The target was a DegV family protein from a Dehalococcoidia bacterium, possibly a single domain of it: MAIKVVTDSGADLPAQLAEELGITVVPLYVRFGEEVYRDRVDISEDEFYRRLLHDPVHPSTTQPTPQDFADVYQKLSKEADGIISIHISR

The starting binder was a nanobody of 123 residues: QVKLEESGGGSVQAGGSLRLSCAASGHIDSNNIMGWFRQVPGKEREGVARIVTSKGIIWYADSVRDRFTISQDNAKNTVYLQMNSLKLEDTAIYYCTLEIVKYRGVLTREFVWGQGTQVTVSS

This is the structural model for those sequences.
């Protein structure tokens, strides 16, 4: 029996702990002006802070789309008997 | 509440040095940004030097690069600005800042500003 756990990067779960616990993290989007990055995928934490110090454009975050979650669920369903998804509400 | 205690300003002749100090008190999370902005009367505030305290990532304004050095003592939640080779144009009010950034959920940024420290450079 293989149960996969999914959350988004808003849960503030350290990457090492997510890996140790086998938790799949769906990235939030980080936006600097017109540039959009997937958190932990397209932009590291160090690079985020470098941009924050240097770039006058204030960043913002947005939640993953329903399709982003669906894509992850589809991939995981090939390997798992079930999926538990934990979402951080606002 | 987080409070900032600033010290070290004053008057100096051009070419001289001053050291500014800023201690943060209260609960301080990781990944804060501390540093200084300065303001000449009648002009907008400008950044001088900033450091991400947990990572040691540093930024300097071009006008002070190679003359000013920011450093930290994390045990005391304190940052220092060593200001060497001071010029007349460095005359300003220097404000210590603490920026609290929460990045992993909703992005929030909160700025705490010090009272300001006068630095005057004379010929």
């Amino acid at each position: 029996m293989a149960i996969k756990v999914v959350t988004d990067s808003g849960a503030d779960l350290p990457a090492q702990l997510a890996e140790e616990l086998g938790i799949t993290v769906v990235p939030l989007y980080v936006r600097f002006g017109e540039e959009v990055y997937r958190d932990r995928v397209d932009i590291s934490e160090d690079e985020f802070y470098r941009r924050l110090l240097h770039d006058p454009v204030h960043p913002s975050t947005t939640q993953p789309t329903p399709q982003d979650f669906a894509d992850v669920y589809q991939k995981l369903s090939k390997e798992a008997d079930g999926i538990i998804s934990i979402h951080i509400s606002r | 509440q987080v409070k900032l205690e600033e010290s070290g300003g004053g008057s100096v002749q051009a070419g001289g040095s001053l050291r500014l100090s800023c201690a943060a008190s209260g609960h301080i999370d990781s990944n804060n940004i501390m540093g200084w902005f300065r303001q000449v009367p009648g002009k907008e505030r400008e950044g001088v030097a900033r450091i991400v305290t947990s990572k040691g990532i540093i930024w300097y304004a071009d006008s002070v690069r190679d003359r000013f050095t920011i450093s930290q003592d994390n045990a005391k939640n304190t940052v220092y600005l060593q200001m060497n080779s001071l010029k007349l144009e460095d005359t300003a009010i220097y404000y210590c800042t603490l920026e609290i950034v929460k990045y992993r959920g909703v992005l929030t940024r909160e700025f705490v500003w010090g009272q300001g420290t006068q630095v005057t450079v004379s010929s």

The site combined a helical face of the target, bearing Phe48, Tyr49, Leu52 and Leu53 beside acidic Glu45 and Asp46, with the region around Asp12 and Asp39 and the stretch from His58 to Thr61. The binder's CDR1 and CDR2 loops met the helix, while CDR3 reached across to the other parts. Numbering runs sequentially along each chain and follows no antibody scheme. All structures and binding effects here, however plausible, were computed and not measured. Each round mutated the parent, meaning the best design so far.

In round 1, model output for p.Val101Ile + p.Gly105Gln indicated essentially unaltered binding. Binder Ile101 lay against target Phe48, Tyr49 and Leu52, just as valine had. Gln105 added a hydrogen bond to the backbone of target Gly10, and binder Tyr103 gained a backbone hydrogen bond to target Thr61. These additions brought no evident advantage, and the parent was kept.

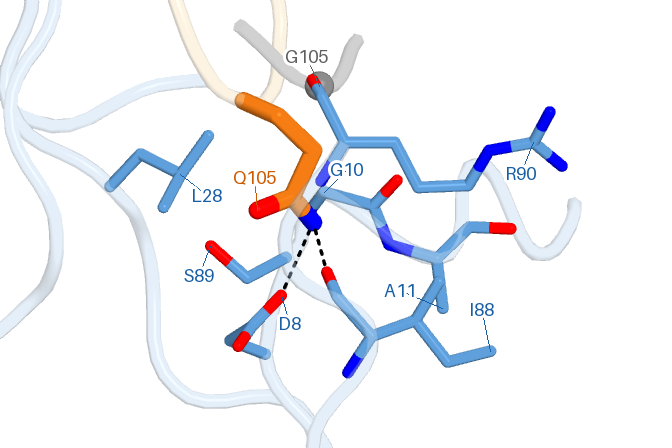
The p.Gly105Gln mutation near target Gly10, Leu28 and Arg90, with the old side chain gray, the new one orange and target residues blue. Dashes in these pictures mark polar contacts in a single prediction; the description keeps to bonds found in a majority of the models.

In round 2, the predicted binding outcome for p.Gly56Asp + p.Val106Gly, compared with the parent, was a wash. Binder position 56 had no lasting contact before or after. Val106 had rested on target Arg90, which glycine only grazed, so that packing seemed dispensable. Neither mutation was carried forward.

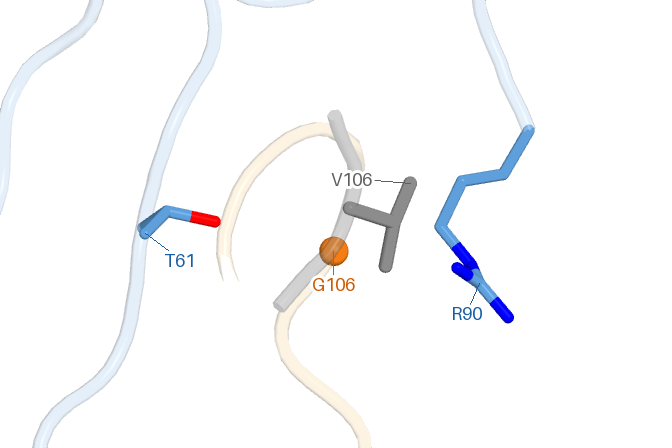
The p.Val106Gly mutation beside target Thr61 and Arg90.

As a variant of the parent, round 3's p.Ile57Phe + p.Trp59Val + p.Tyr103Ser was predicted to be a weaker binder. The parent's Ile57 had touched target Asp46 and Arg50, and its Trp59 had covered target Leu53 and His54. Its Tyr103 had hydrogen-bonded to target Asp39 while lying against Glu45 and Phe48. Removing two large rings probably cost packing, but the variant could not be placed reliably, so its own contacts were unknown.

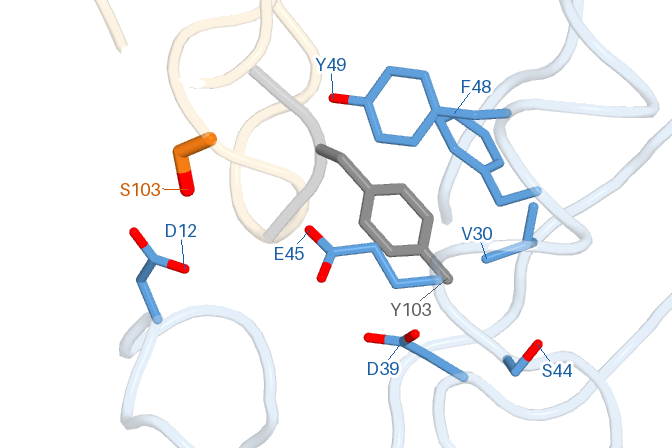
The p.Tyr103Ser mutation, overlaid on the parent's pose, near target Asp39, Glu45 and Phe48.

Relative to the parent, p.Val101Phe + p.Leu107Ile made the modelled interaction weaker in round 4. Binder Val101 had sat among target Phe48, Tyr49 and Leu52, where a phenyl ring may have been too bulky. Binder Leu107 had followed target Pro59 to Thr61. Without a dependable pose, the effect of its altered branching remained unclear.

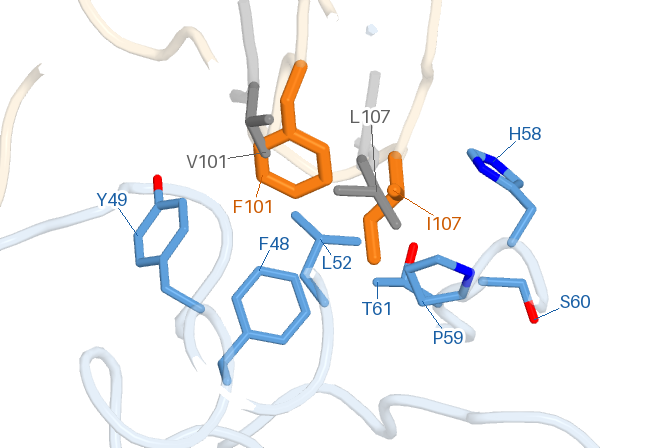
The p.Val101Phe + p.Leu107Ile pair among target Phe48, Tyr49, Leu52 and Pro59.

For round 5, model output for p.Arg50Tyr + p.Val101Thr + p.Arg104Lys showed greatly impaired binding. Binder Arg50 had hydrogen-bonded to the backbone of target Leu53, and binder Arg104 had formed a salt bridge with target Asp39. Threonine kept valine's shape but brought a hydroxyl to a hydrophobic contact, a possible penalty. No trustworthy pose emerged to test that idea.

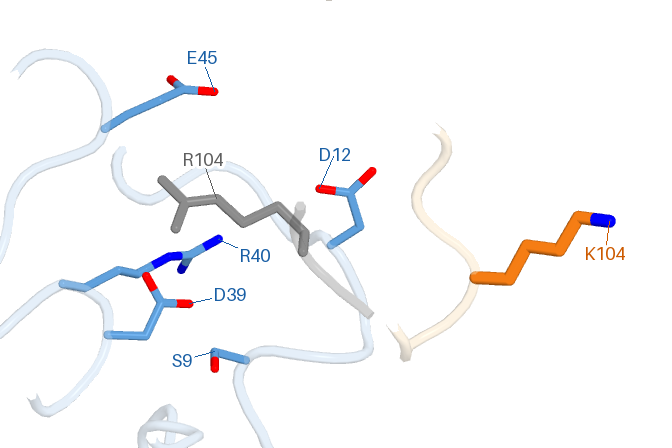
The p.Arg104Lys mutation, overlaid on the parent's pose, near target Asp12, Asp39 and Arg40.

The computed binding outcome for p.Ile33Phe + p.Ile58Ser + p.Tyr103Asn in round 6 was a large loss against the parent. Binder Ile33 had nestled against target Tyr49 and Leu53, whereas Ile58 had only brushed the target. The variant's placement was uncertain, but phenylalanine may have crowded the helix, and asparagine probably lacked the reach to span target Asp39 and Phe48.

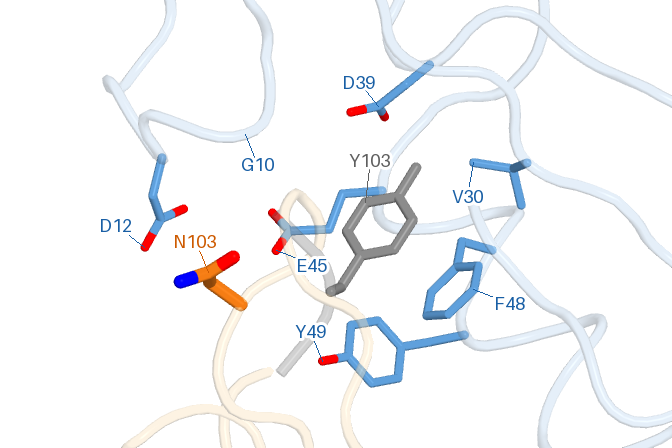
The p.Tyr103Asn mutation, overlaid on the parent's pose, near target Asp39 and Phe48.

In round 7, the variant p.Arg50Gln + p.Leu107Gln was a weaker predicted binder than the parent. Glutamine removed the charge of a binder residue that had bonded to the backbone of target Leu53, and put a polar amide where leucine had met target Pro59. Either change could have hurt, and the model settled on no clear arrangement.

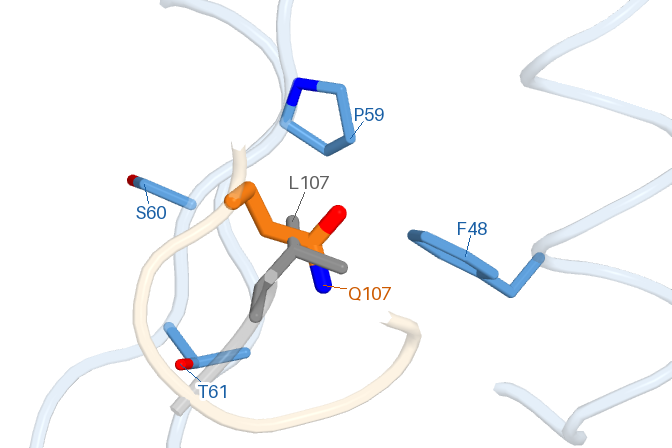
The p.Leu107Gln mutation beside target Pro59, Ser60 and Thr61.

Relative to the parent, round 8's p.Arg50Thr + p.Arg104Lys weakened the predicted interaction. Threonine was probably too short to reach the backbone of target Leu53. Lysine kept the positive charge that had paired with target Asp39, but lacked arginine's broad, hydrogen-bonding guanidinium group. Neither explanation could be checked against a reliable structure.

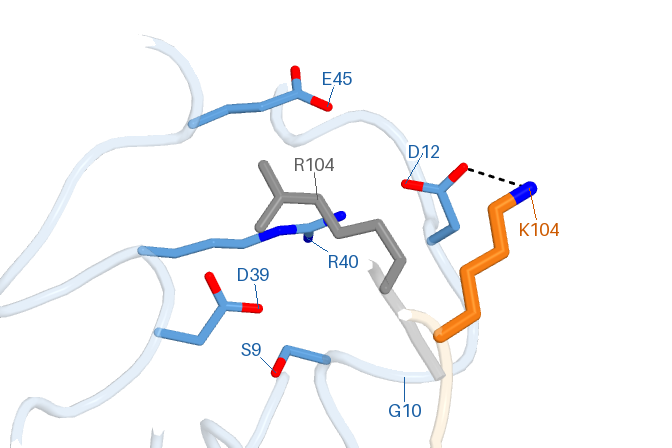
The p.Arg104Lys mutation near target Gly10, Asp12 and Asp39.

Model output for p.Arg50Ser + p.Val52Ala + p.Arg104Gly in round 9 pointed to impaired binding. All three mutations shortened binder side chains that had touched the target, including Val52 on target Tyr49 and Leu53. The pose was unresolved, although glycine could not have kept the salt bridge to target Asp39 and may also have loosened CDR3.

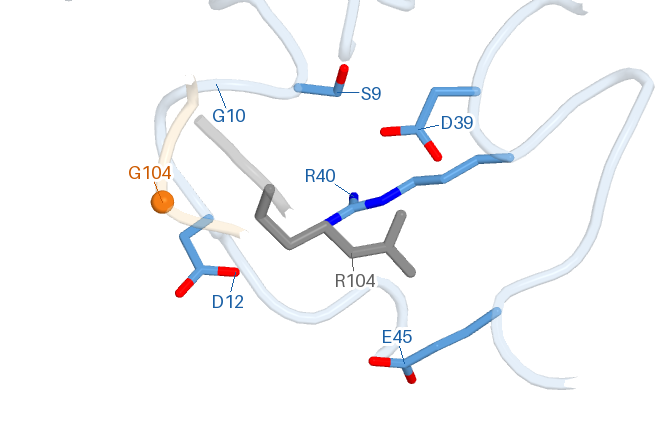
The p.Arg104Gly mutation, overlaid on the parent's pose, near target Gly10 and Asp39.

In round 10, the expected binding outcome for p.Asn31Asp + p.Trp59Asn + p.Leu107Arg was a heavy loss against the parent. Binder Asn31 had hydrogen-bonded to target Glu45, which aspartate might repel. The other mutations replaced hydrophobic side chains at target Leu53 and Pro59 with polar or charged ones. With no firm pose, these remained plausible causes only.

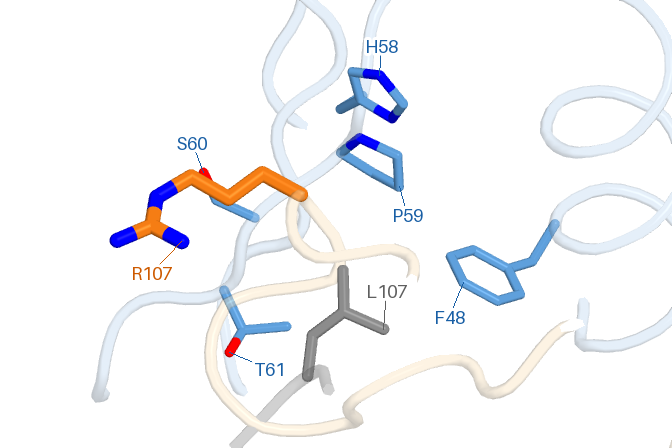
The p.Leu107Arg mutation, overlaid on the parent's pose, near target His58, Pro59 and Thr61.

As a variant of the parent, p.Arg50Val + p.Val52Phe + p.Tyr103Phe was modelled as a far weaker binder in round 11. Binder Phe103 lacked the hydroxyl suited to target Asp39, Val50 had no side-chain hydrogen-bond donor, and Phe52 added bulk where valine had met the target helix. The complex was poorly defined, and the three effects could not be separated.

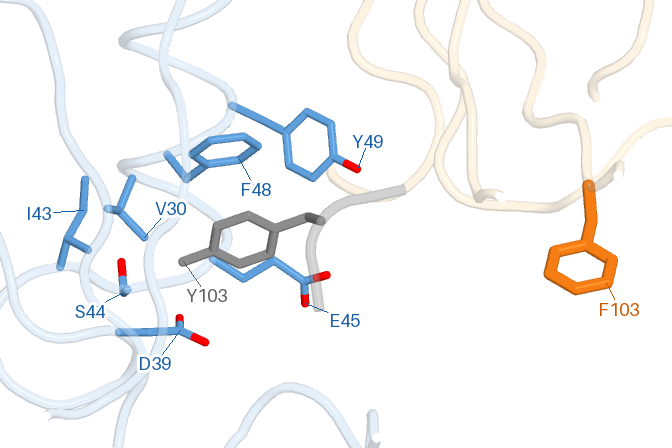
The p.Tyr103Phe mutation, overlaid on the parent's pose, near target Asp39, Glu45 and Phe48.

Relative to the parent, p.Asn31Met + p.Ile58Tyr + p.Arg104Asp made the computed interaction weaker in round 12. Methionine gave up the amide that had bonded to target Glu45. Aspartate reversed the binder's charge near target Asp12 and Asp39, so repulsion was a reasonable inference, though no secure pose supported it.

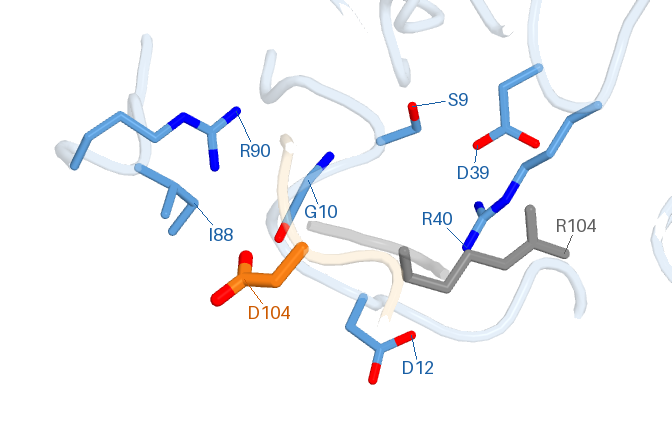
The p.Arg104Asp mutation, overlaid on the parent's pose, near target Asp12, Asp39 and Arg40.

In round 13, model output for p.Val101Leu + p.Arg104Asn indicated impaired binding. Leucine stayed hydrophobic but branched farther from the backbone, perhaps fitting less well by target Tyr49 and Leu52. Neutral asparagine could form no salt bridge with target Asp39. The new contacts could not be established.

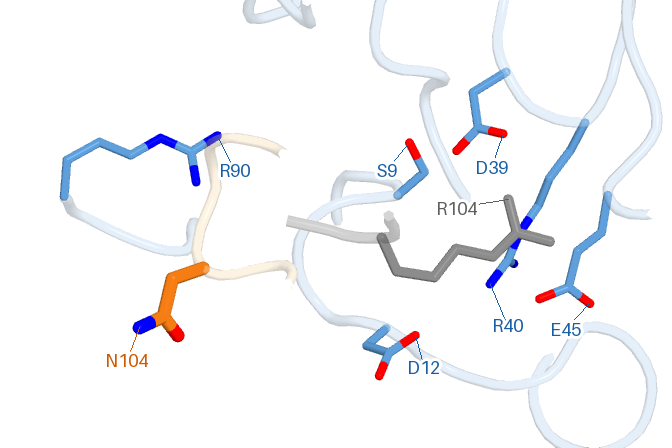
The p.Arg104Asn mutation, overlaid on the parent's pose, near target Asp12 and Asp39.

The predicted binding outcome for round 14's p.Tyr103Thr + p.Arg104Tyr, set against the parent, was a loss. Both original binder residues had engaged target Asp39. A short threonine and an uncharged tyrosine probably served that acidic region less well, although the variant's geometry remained uncertain.

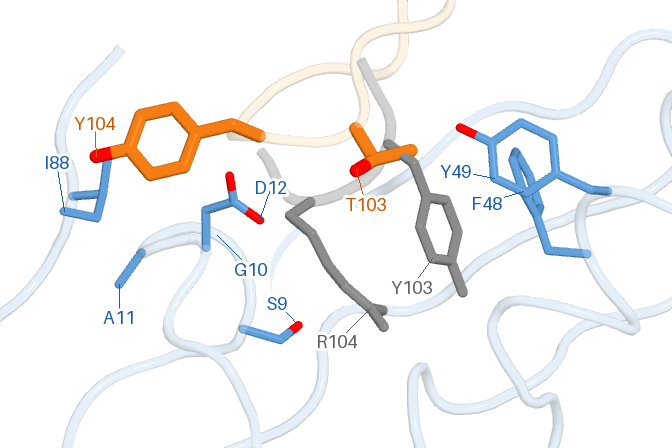
The p.Tyr103Thr + p.Arg104Tyr pair, overlaid on the parent's pose, near target Gly10, Asp12 and Phe48.

In round 15, the variant p.Ile57Val + p.Tyr103Gln + p.Arg109Ser was expected to be a much weaker binder than the parent. It trimmed the side chain lying on target Asp46 and Arg50, removed the ring beside target Phe48, and dropped the arginine contacting target Leu52 and His58. No convincing pose showed which mattered. The starting design was still the parent.

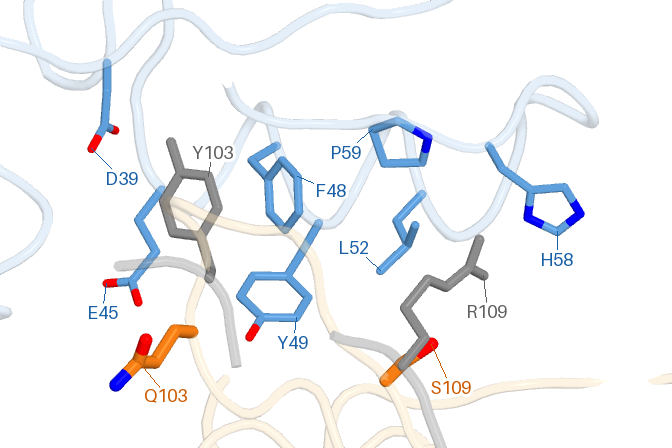
The p.Tyr103Gln + p.Arg109Ser pair, overlaid on the parent's pose, near target Asp39, Phe48, Leu52 and His58.

Relative to the parent, p.Tyr103Arg + p.Leu107Val made the predicted interaction stronger in round 16. Where tyrosine had offered target Asp39 a hydrogen bond, binder Arg103 formed salt bridges with both Asp12 and Asp39. It also bonded to the backbone of target Ser9, made a backbone hydrogen bond to Thr61 and still leaned on Phe48. Arginine's long stem and charged tip apparently suited an aromatic surface bordered by acids. Binder Val107 lost leucine's contacts with target Thr61, but sat against Phe48, Pro59 and Ser60 and made backbone hydrogen bonds to His58 and Pro59.

Other binder residues shifted too. Arg104 stopped packing against target Asp12, gaining a salt bridge with target Asp8 and a hydrogen bond to the Ile88 backbone. Binder Ile58 gained a backbone hydrogen bond to target His54, while binder Arg50 lost its packing against target Leu53. Neither mutation could be credited alone, and both entered the new parent.

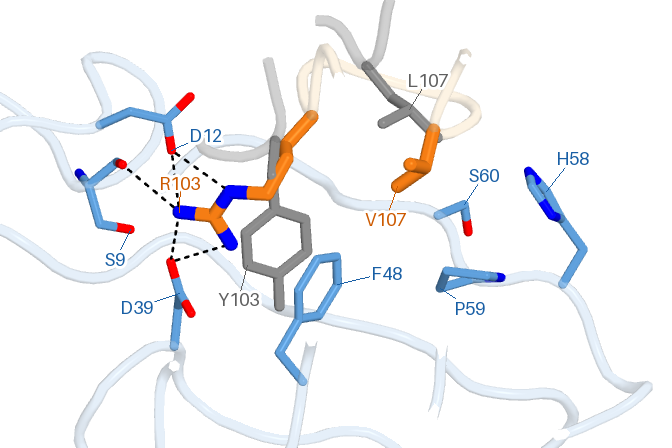
The p.Tyr103Arg + p.Leu107Val pair, with the old binder overlaid on the new pose, near target Asp12, Asp39, Phe48 and Pro59.

Model output for p.Ile33Leu + p.Thr53Val in round 17 showed improved binding over that parent. Binder Leu33 touched target Leu53 as isoleucine had, and binder position 53 made no persistent contact in either form. Binder Val52 actually lost its contact with target Leu53. The contacts did not explain the gain, but both mutations were carried forward.

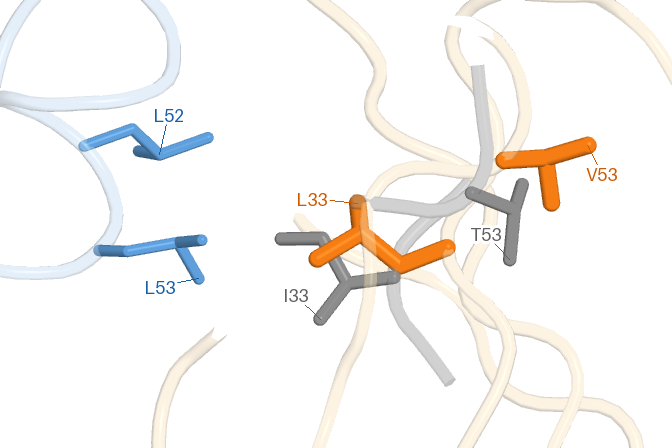
The p.Ile33Leu + p.Thr53Val pair with target Leu52 and Leu53.

In round 18, the computed binding outcome for p.Ile57Met + p.Arg104Ser + p.Gly105Ser was a large loss against the updated parent. Binder Ile57 had rested on target Asp46, and binder Arg104 had linked target Asp8, Gly10 and Ile88. Binder Gly105 had been bonded backbone to backbone with target Thr61. Losing the salt bridge and restricting the glycine's conformation may both have hurt, though the variant had no credible pose. The parent stood.

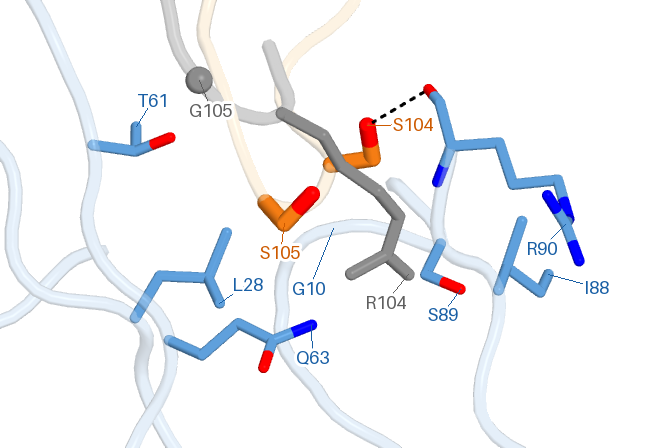
The p.Arg104Ser + p.Gly105Ser pair near target Gly10, Thr61 and Ile88.

As a variant of the parent, round 19's p.Val101Ile + p.Val106Arg + p.Arg109Asn was predicted to be a stronger binder. Ile101 kept valine's contacts with target Tyr49 and Leu52. Binder Arg106 settled against target His58, which valine had only skimmed, while Asn109 gave up arginine's packing and hydrogen bond at target Leu52. The added contact at His58 may have helped, but no variant isolated it. All three mutations were kept.

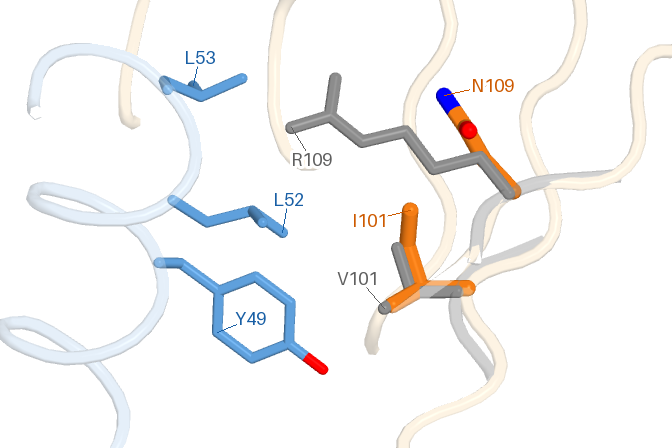
The p.Val101Ile + p.Arg109Asn pair near target Tyr49, Leu52 and Leu53.

The best design overall therefore carried p.Ile33Leu + p.Thr53Val + p.Val101Ile + p.Tyr103Arg + p.Val106Arg + p.Leu107Val + p.Arg109Asn. It was predicted to bind far better than the start, with moderate confidence in its modelled interface. Its sequence was: QVKLEESGGGSVQAGGSLRLSCAASGHIDSNNLMGWFRQVPGKEREGVARIVVSKGIIWYADSVRDRFTISQDNAKNTVYLQMNSLKLEDTAIYYCTLEIIKRRGRVTNEFVWGQGTQVTVSS

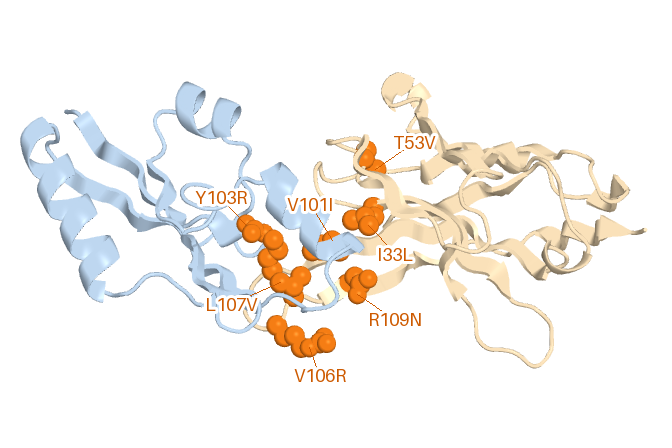
The whole final complex, with the target pale blue, the binder pale orange and the side chains that differ from the start as orange spheres.

Taken together, the predictions favored a binder whose CDR3 brought arginines at 103 and 104 to target Asp8, Asp12 and Asp39. They favored glycine at binder position 105 and a compact valine at 107, making backbone hydrogen bonds along target His58 to Thr61. The target helix was best covered by aliphatic binder residues at 33, 52 and 57, valine or isoleucine at 101, and tryptophan at 59. Binder Asn31 and Lys55 supplied polar partners for target Tyr49, Glu45 and Asp46, while binder positions 56, 106 and 109 appeared more forgiving.

The predictions disfavored variants that replaced binder Arg104, even with lysine, or put smaller neutral residues at 103. They also disfavored those with phenylalanine, leucine or threonine at 101, with isoleucine, glutamine or arginine at 107, or with phenylalanine at 33, 52 or 57. Replacing binder Asn31, Trp59 or Arg50 always accompanied a predicted loss, although Arg50 had no steady contact in the final complex. Because every mutation came with others, these preferences described combinations more securely than single residues.